# Mutating a minibinder against ribosome-binding factor A

An arginine on a short helix, next to a proline and close to a histidine and a leucine, marked the binding site on ribosome-binding factor A from Chloroflexota. The binder was a helical miniprotein of 81 residues. All structures described here, and every gain, loss or lack of change in binding, were estimated by computation rather than measured.

Target sequence: MVTRRQKRVSELIRQEIGDLLERKVADPRLHLVTVTEVEISPDLRHARVYVSLIGSQEERQRALESLRHATGFFRHELASRLTLRYVPDLTFYLDDSLERGERIGRLLEEIQRARAQPPESGSQGGNE

Starting binder: HNNPNSLSEEEIASFLKAIRKAFEQLKKDVREGKVSKRGAIQPGKIIRKNVRVILRFGPDNEEGRELLREVEEFLREVKAQ

Computed backbone of the complex, before any changes:
Amino acid sequence: MVTRRQKRVSELIRQEIGDLLERKVADPRLHLVTVTEVEISPDLRHARVYVSLIGSQEERQRALESLRHATGFFRHELASRLTLRYVPDLTFYLDDSLERGERIGRLLEEIQRARAQPPESGSQGGNE
Amino acid sequence: HNNPNSLSEEEIASFLKAIRKAFEQLKKDVREGKVSKRGAIQPGKIIRKNVRVILRFGPDNEEGRELLREVEEFLREVKAQ
């Protein structure tokens, strides 16, 4: 039941958080984090941000704690980057299927395959 | 591990070990046909980015330098297809 708008907003959030992690965060460990998926609520007010890190279990947990501590920073930066009426609340999660970092190539293939999934199955011919 | 704005030598080694392992698995997956050469471009770029981040904090690390060279060569090869 994910709408086209939810998919578009989720992809925008994924891209912008990815850029922030690469270019704006001070903690060097967060530069190593990859956003694997974003799930946004139907009302666009809550986003679950799934992340992965190539590293040890301890390093992965520490990165998650740092992201959660920095939630305000990410929301503030998103406010300046998105054209949404309001910035969703963010909650960060580790992607457990990918937690070891030992199979990053397979992780990235799965992200690419997920992006290739068809649009939602509902009719796209909405009347004006 | 109380350096929030820097990576210790131990952390650098730990991340490089994990990144090397991921890179070797990607190469293996391409050789075995589990990942196409085109499909390897994006994962390869992510691995390259991670090595570059590590080298920002440990620019003299020999494993990091060698890994970067290998990943860049790999990317040239898969993009040439």

All mutations were made in the binder. Each trial was built on and compared with the parent, the best design up to that point, and its mutations were discarded unless stated otherwise.

## Trial 1: Glu11→Tyr and Val35→Arg

Glu11, in the binder's first helix, formed salt bridges with target Arg29 and Arg62, while Val35, in a loop, lay against target Glu109. The double mutant was predicted to bind far more weakly than the parent. It could not be placed reliably on the target. Tyrosine lacks the charge that paired with the arginines, a plausible cause, although Arg35 may have contributed.

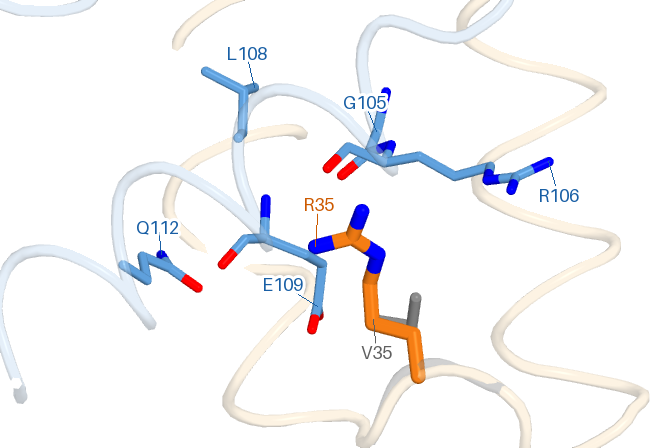
Val35→Arg near target Leu108, Glu109 and Gln112, with the variant laid onto the parent's pose (old side chain gray, new one orange, target residues blue). Only one of the repeated predictions is pictured each time, with dashes for its possible hydrogen bonds; some don't hold up in repeat predictions, and the text doesn't count them.

## Trial 2: Ser6→Thr and Phe15→Tyr

The backbone of loop residue Ser6 hydrogen-bonded to target Arg29. Phe15, in the first helix, contacted target Arg29, Leu32, Leu53, Gly55 and Glu59. Together, the mutations pushed predicted binding upward, and both were carried forward. Thr6 kept the backbone bond, Tyr15 rested on Leu32 and Glu59, and binder Phe57 gained contact with target His31. A hydroxyl-bearing ring may suit this boundary between nonpolar and charged surface, but neither mutation was tested alone.

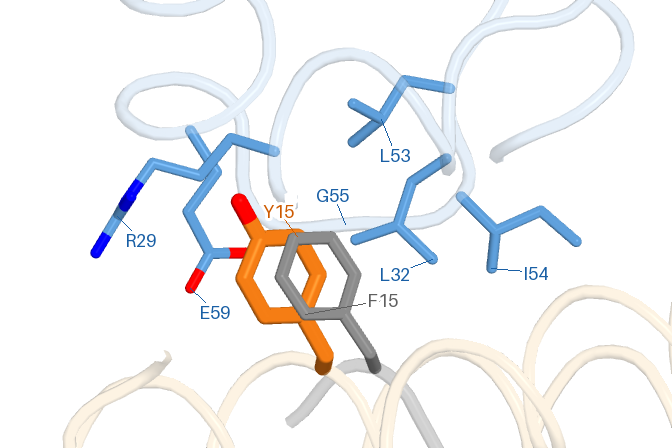
Phe15→Tyr with target Arg29, Leu32, Leu53 and Glu59.

## Trial 3: Tyr15→Leu and Pro43→Val

Tyr15 lay against target Leu32 and Glu59, and Pro43, in the second helix, against target Leu108. Predicted affinity was reduced after these mutations. Leu15 kept the same partners, whereas Val43 had no consistent contact with the target. The smaller leucine may have covered the site less well than a ring, or the lost Leu108 contact may have gone uncompensated.

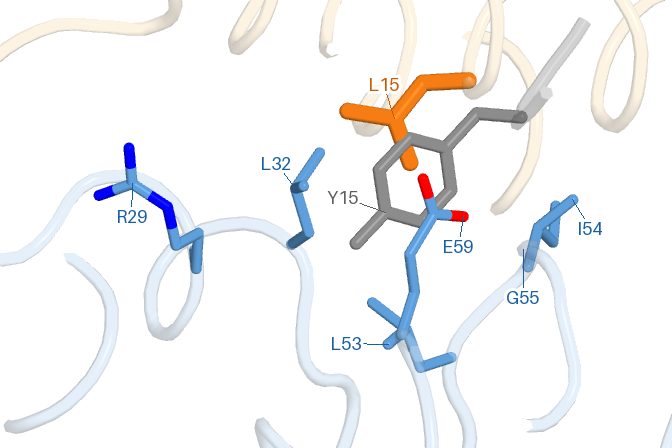
Tyr15→Leu with target Leu32, Ile54 and Glu59.

## Trial 4: Glu11→Ala and Ser14→Asp

Glu11 paired with target Arg29 and Arg62, and Ser14, a helical turn away, hydrogen-bonded to target Glu59. The computed consequence was much poorer binding. Ala11 made no lasting contact, and Asp14 put a negative charge beside Glu59. The binder shifted, gaining contacts with target Leu98 and Val33 while its Pro4, Thr6 and Leu7 all lost hold of Arg29. Lost attraction and new repulsion probably compounded each other.

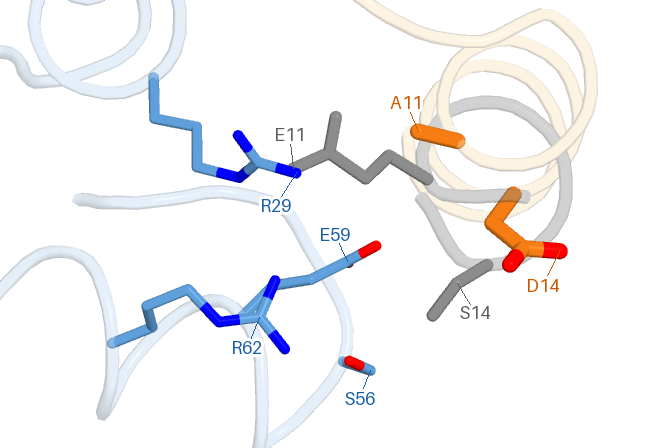
Glu11→Ala and Ser14→Asp with target Arg29, Glu59 and Arg62.

## Trial 5: Glu11→Tyr and Ile46→Leu

This trial replaced the arginine-bound Glu11 along with Ile46, which met target Leu108 from the second helix. The variant's modelled binding was far weaker than the parent's. No dependable binding arrangement emerged. Because Tyr11 had now done this with different accompanying mutations, it seemed a likelier cause than the exchange of isoleucine for its isomer.

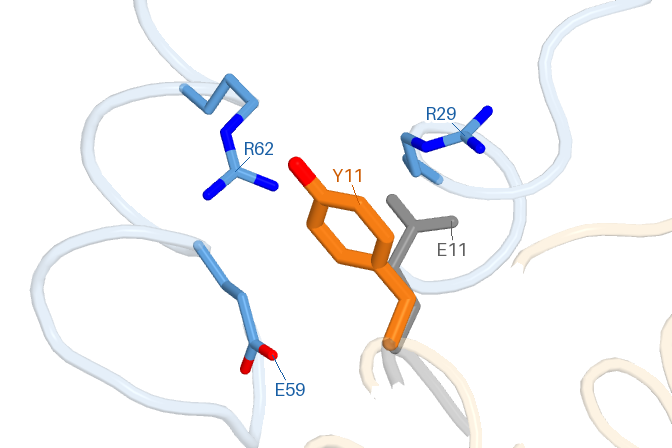
Glu11→Tyr near target Arg29, Glu59 and Arg62, with the variant laid onto the parent's pose.

## Trial 6: Glu11→Met and Phe57→Ile

Glu11 bridged the target arginines, and Phe57, in the second helix, lay against target Pro28 and His31. The mutations drove predicted binding sharply downward. The binder's position became uncertain. Methionine offers reach without charge, and isoleucine lacks a flat face to lay on proline and histidine rings, so either change could have mattered.

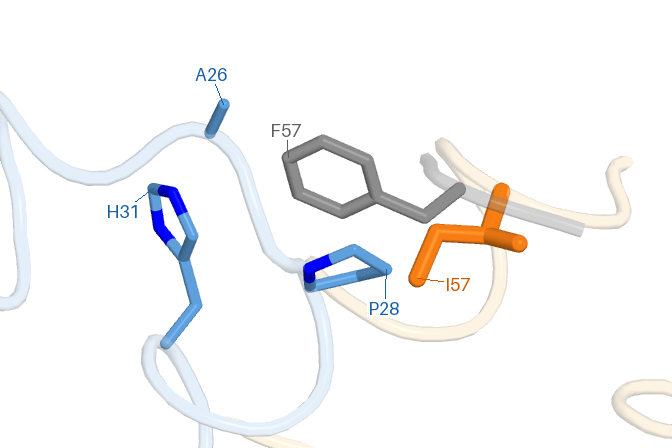
Phe57→Ile near target Ala26, Pro28 and His31, with the variant laid onto the parent's pose.

## Trial 7: Glu11→Val and Asn50→Pro

The salt-bridging Glu11 was mutated together with Asn50, which touched target Leu32 from within the second helix. Expected affinity was greatly reduced. The complex could not be modelled with confidence. Valine cannot form a salt bridge, and proline, having no backbone amide hydrogen, may also have distorted the helix.

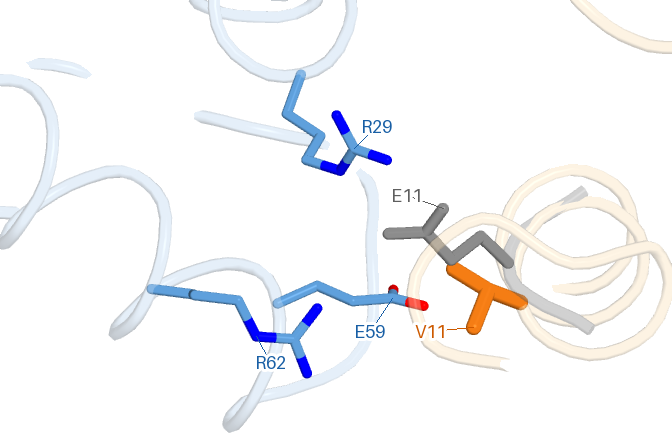
Glu11→Val near target Arg29, Glu59 and Arg62, with the variant laid onto the parent's pose.

## Trial 8: Ser14→His and Phe57→Leu

Ser14 hydrogen-bonded to target Glu59, and Phe57 covered target Pro28 and His31. With these mutations, predicted binding worsened. His14 kept the hydrogen bond and also leaned on Glu59, but Leu57 reached only Pro28. The binder moved, its Ala18 leaving target Gly55 and its Lys49 bonding to the backbone of target Val33. Leucine may have been too small to replace the ring, or histidine too bulky for the original fit.

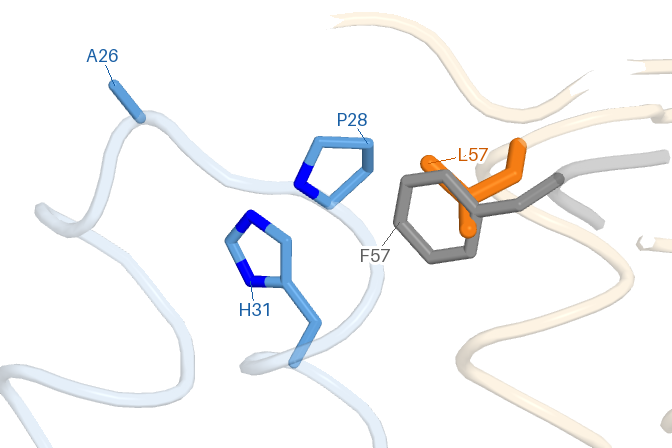
Phe57→Leu with target Ala26, Pro28 and His31.

## Trial 9: Glu11→Lys and Ala18→Met

Glu11 faced target Arg29 and Arg62, while Ala18, further along the first helix, sat against the target loop at Ile54 and Gly55. This variant was predicted to bind much more weakly than the parent. Its placement was unresolved. Lysine presumably turned attraction to the arginines into repulsion, and methionine may have crowded the loop.

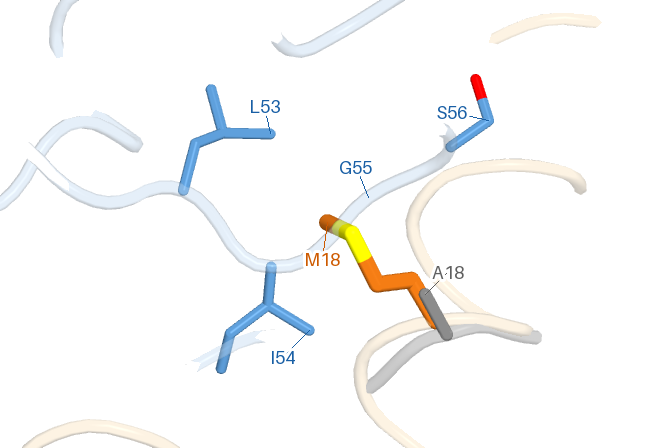
Ala18→Met near target Leu53, Ile54, Gly55 and Ser56, with the variant laid onto the parent's pose.

## Trial 10: Glu11→Trp and Tyr15→Lys

Glu11 held the target arginines, and the neighbouring Tyr15 touched target Leu32 and Glu59. The pair sent computed binding steeply downward. Trp11 lay against Arg29 and Leu32 and hydrogen-bonded to Glu59. Lys15 touched Leu32, bonded to the backbone of target Ile54 and formed a salt bridge with Glu59. However, the binder shifted, and Pro4, Thr6 and Ser14 lost their hydrogen bonds. The new contacts apparently could not replace the network around Arg29.

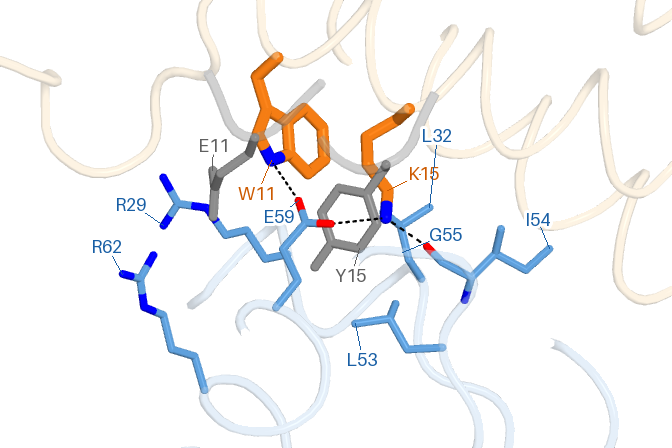
Glu11→Trp and Tyr15→Lys with target Arg29, Leu32, Ile54, Glu59 and Arg62.

## Trial 11: Glu11→Ala and Pro43→Lys

Glu11 was paired with the target arginines, and Pro43 with target Leu108. Modelled affinity was reduced. Ala11 had no stable partner, and Lys43 only grazed target Ser97 and Leu98. As the binder moved, Ile46 and Lys49 reached target Thr34, but Pro4 and Thr6 lost their backbone bonds to Arg29. The same bonds had broken in trial 4, suggesting that Glu11 helped keep the binder's N-terminal loop in place.

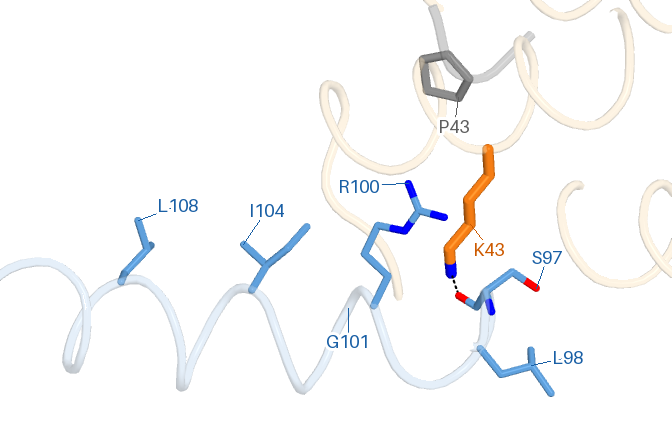
Pro43→Lys with target Ser97, Leu98, Ile104 and Leu108.

## Trial 12: Pro4→Tyr and Ser14→Asp

Pro4, in the N-terminal loop, hydrogen-bonded through its backbone to target Arg29, and Ser14 bonded to target Glu59. Binding worsened in the prediction. Tyr4 preserved the backbone bond, but Asp14 made no regular contact, and the binder shifted so that Lys49 bonded to target Thr34. Aspartate is a poor partner for another carboxylate, making Asp14 the likelier cause, although losing the rigid proline could also have mattered.

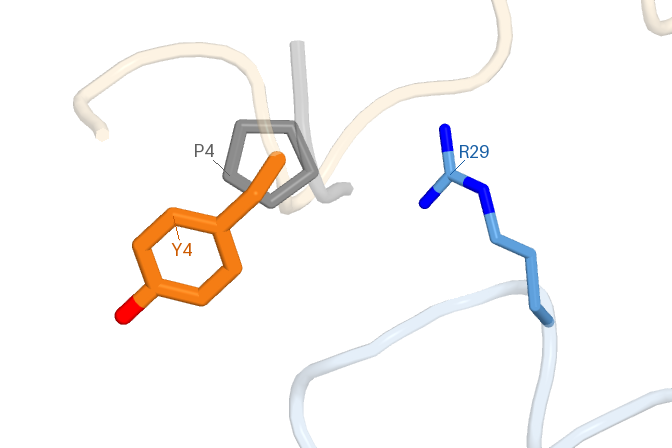
Pro4→Tyr with target Arg29.

## Trial 13: Ala18→Leu and Arg56→Lys

Ala18 sat against target Ile54 and Gly55, while Arg56, in the second helix, made only slight contact with target His31. The variant's expected binding was weaker than the parent's. Leu18 met target Gly55 and Ser56 instead, and Lys56 had no persistent contact. The binder moved, bringing Lys49 to target Val33 and Thr34. As with methionine earlier, a larger side chain at position 18 may not have fitted against the loop.

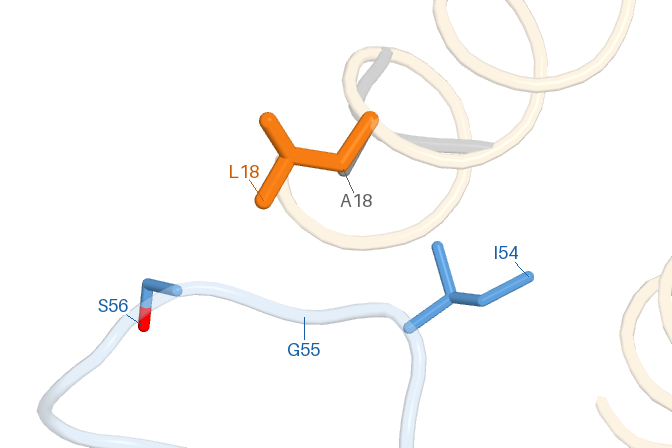
Ala18→Leu with target Ile54, Gly55 and Ser56, with the parent laid onto the new pose.

## Trial 14: Ile19→Asn and Gln42→Tyr

Ile19, in the first helix, contacted target Ile54, and Gln42, in the second, brushed target Leu108 and Gln112. The mutations moved predicted binding upward, and both entered the parent. Asn19 stayed against target Ile54, while Tyr42 made only glancing contacts with target Arg14, Thr34, Val35, Leu108 and Gly126. The binder's own Ile54 lost contact with target Leu32. These contacts did not explain the gain.

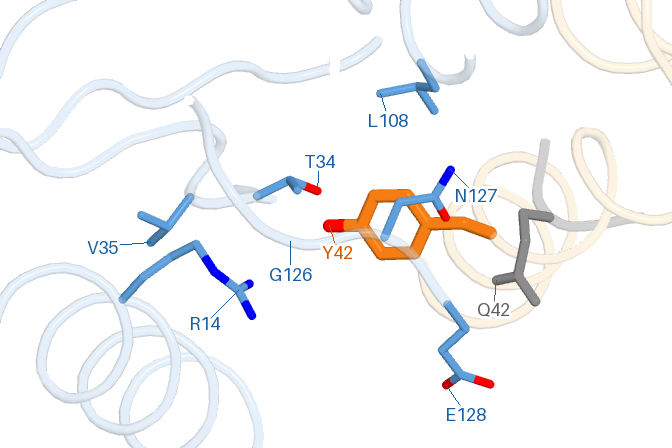
Gln42→Tyr with target Arg14, Thr34, Val35, Leu108 and Gly126.

## Trial 15: Glu11→Lys and Pro43→Ser

In the new parent, Glu11 still bridged target Arg29 and Arg62, and Pro43 still met target Leu108. Computed affinity was greatly reduced after mutation. Lys11 formed a salt bridge with target Glu59 but placed a positive charge near Arg29, which lost its contacts with binder Thr6 and Leu7. Ser43 only skimmed target Leu98. Pairing with Glu59 seemed insufficient to offset charge reversal beside Arg29.

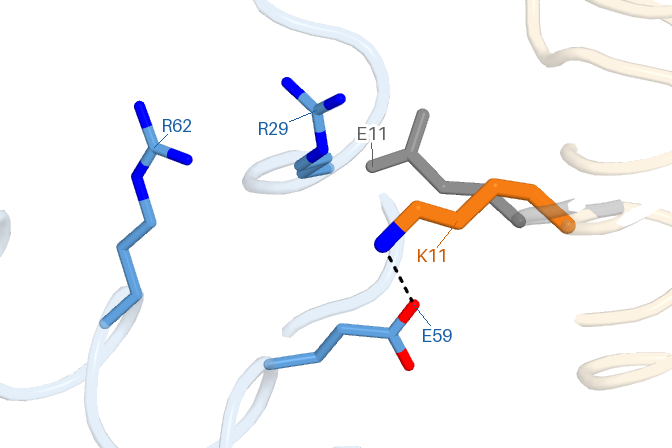
Glu11→Lys with target Arg29, Glu59 and Arg62.

## Trial 16: Glu11→Met and Asn50→Ser

Glu11 engaged the target arginines, and Asn50 rested on target Leu32. The predicted result was poorer binding. Met11 lay against Arg29, and Ser50 made only faint contact with target Leu32 and Ile54. The binder shifted, gaining nonpolar contacts with those same target residues but losing the hold of Thr6 and Leu7 on Arg29. Simply touching the arginine appeared to be no substitute for pairing with its charge.

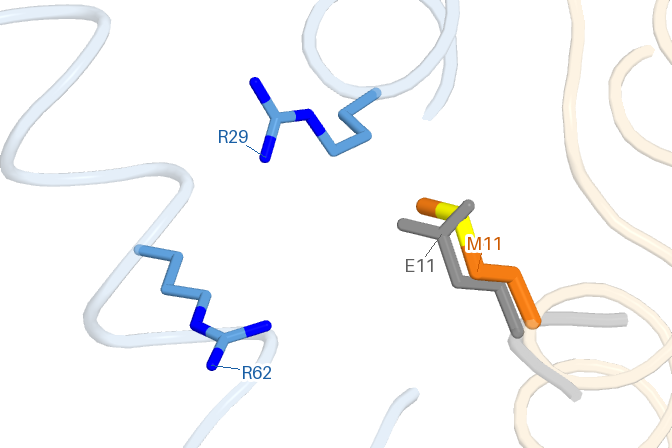
Glu11→Met with target Arg29 and Arg62.

## Trial 17: Lys34→Met and Pro43→Ala

Lys34, in a binder loop, lay close to the similarly charged target Arg106, and Pro43 touched target Leu108. The variant was predicted to bind about as well as the parent, which was retained. Met34 settled against Arg106, and Ala43 against target Ile104. Relieving the repulsion may have mattered little at this peripheral position, or the two effects may have cancelled.

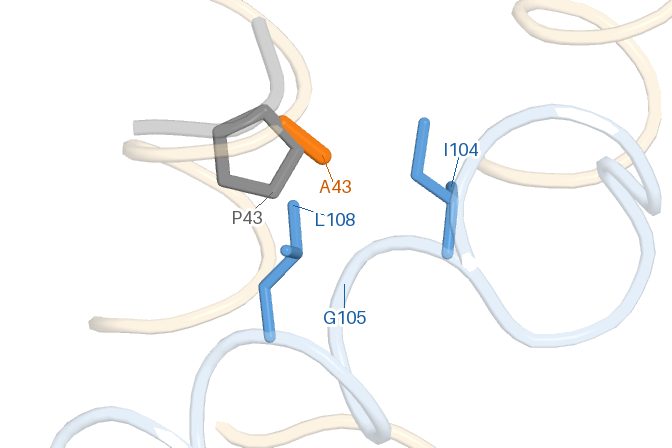
Pro43→Ala with target Ile104, Gly105 and Leu108.

## Trial 18: Glu10→Ala and Pro43→Leu

Glu10, in the first helix, had no regular contact with the target, while Pro43 lay against target Leu108. These mutations pushed modelled binding upward, and both were kept. Ala10 also stayed clear of the target, and in a shifted arrangement Leu43 lightly touched target Ile54, Leu98 and Ile104. Leucine may suit this nonpolar patch and alanine may favour the helix, but such faint contacts left the gain largely unexplained.

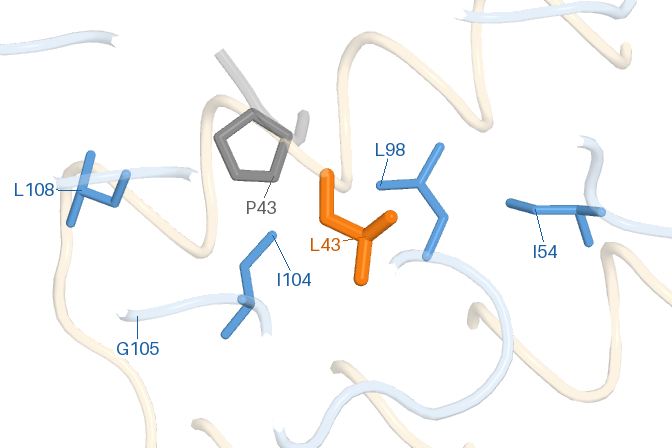
Pro43→Leu with target Ile54, Leu98, Ile104 and Leu108.

## The final design

The best design came from trial 18 and carried Ser6→Thr, Glu10→Ala, Phe15→Tyr, Ile19→Asn, Gln42→Tyr and Pro43→Leu. It was predicted to bind far better than the starting design, with a confidently modelled interface.

Final binder: HNNPNTLSEAEIASYLKANRKAFEQLKKDVREGKVSKRGAIYLGKIIRKNVRVILRFGPDNEEGRELLREVEEFLREVKAQ

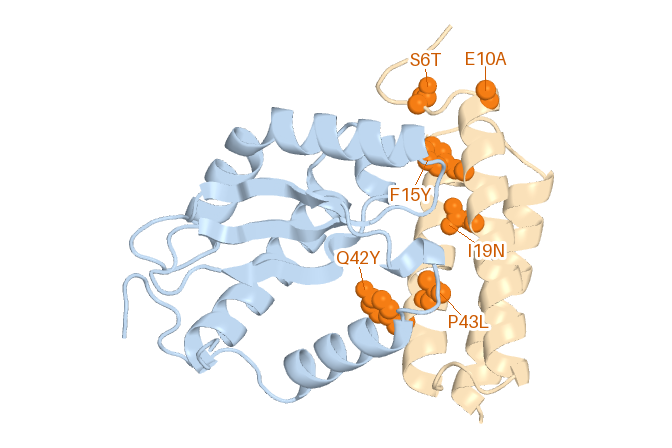
The whole final complex, with the target in pale blue, the binder in pale orange and side chains that differ from the start as orange spheres.

## What the target wanted from a binder

Above all, the predictions favoured glutamate at binder position 11. In the final model it paired with target Arg29, which also held the backbone of binder Pro4 and Thr6 and touched Leu7. Every variant that replaced Glu11, whether with a nonpolar, aromatic or basic residue, had weaker predicted binding, although each also carried a second mutation.

Along the rest of the first helix, the predictions favoured a small hydrogen-bonding serine at 14 facing target Glu59, tyrosine at 15 over target Leu32 and Glu59, and alanine at 18 against target Ile54 and Gly55. In the second helix they favoured an aromatic ring at 57 over target Pro28 and His31, with Lys49, Asn50 and Val53 covering target His31 and Leu32. Binder Tyr42 and Ile46 reached the nonpolar target residues Leu107 and Leu98. Position 43 was more tolerant, accommodating proline, alanine or leucine.

The changes to avoid, as inferred from these paired mutations, were loss or reversal of the charge at 11, an acid at 14, bulk at 18, proline at 50, and nonaromatic residues at 15 or 57.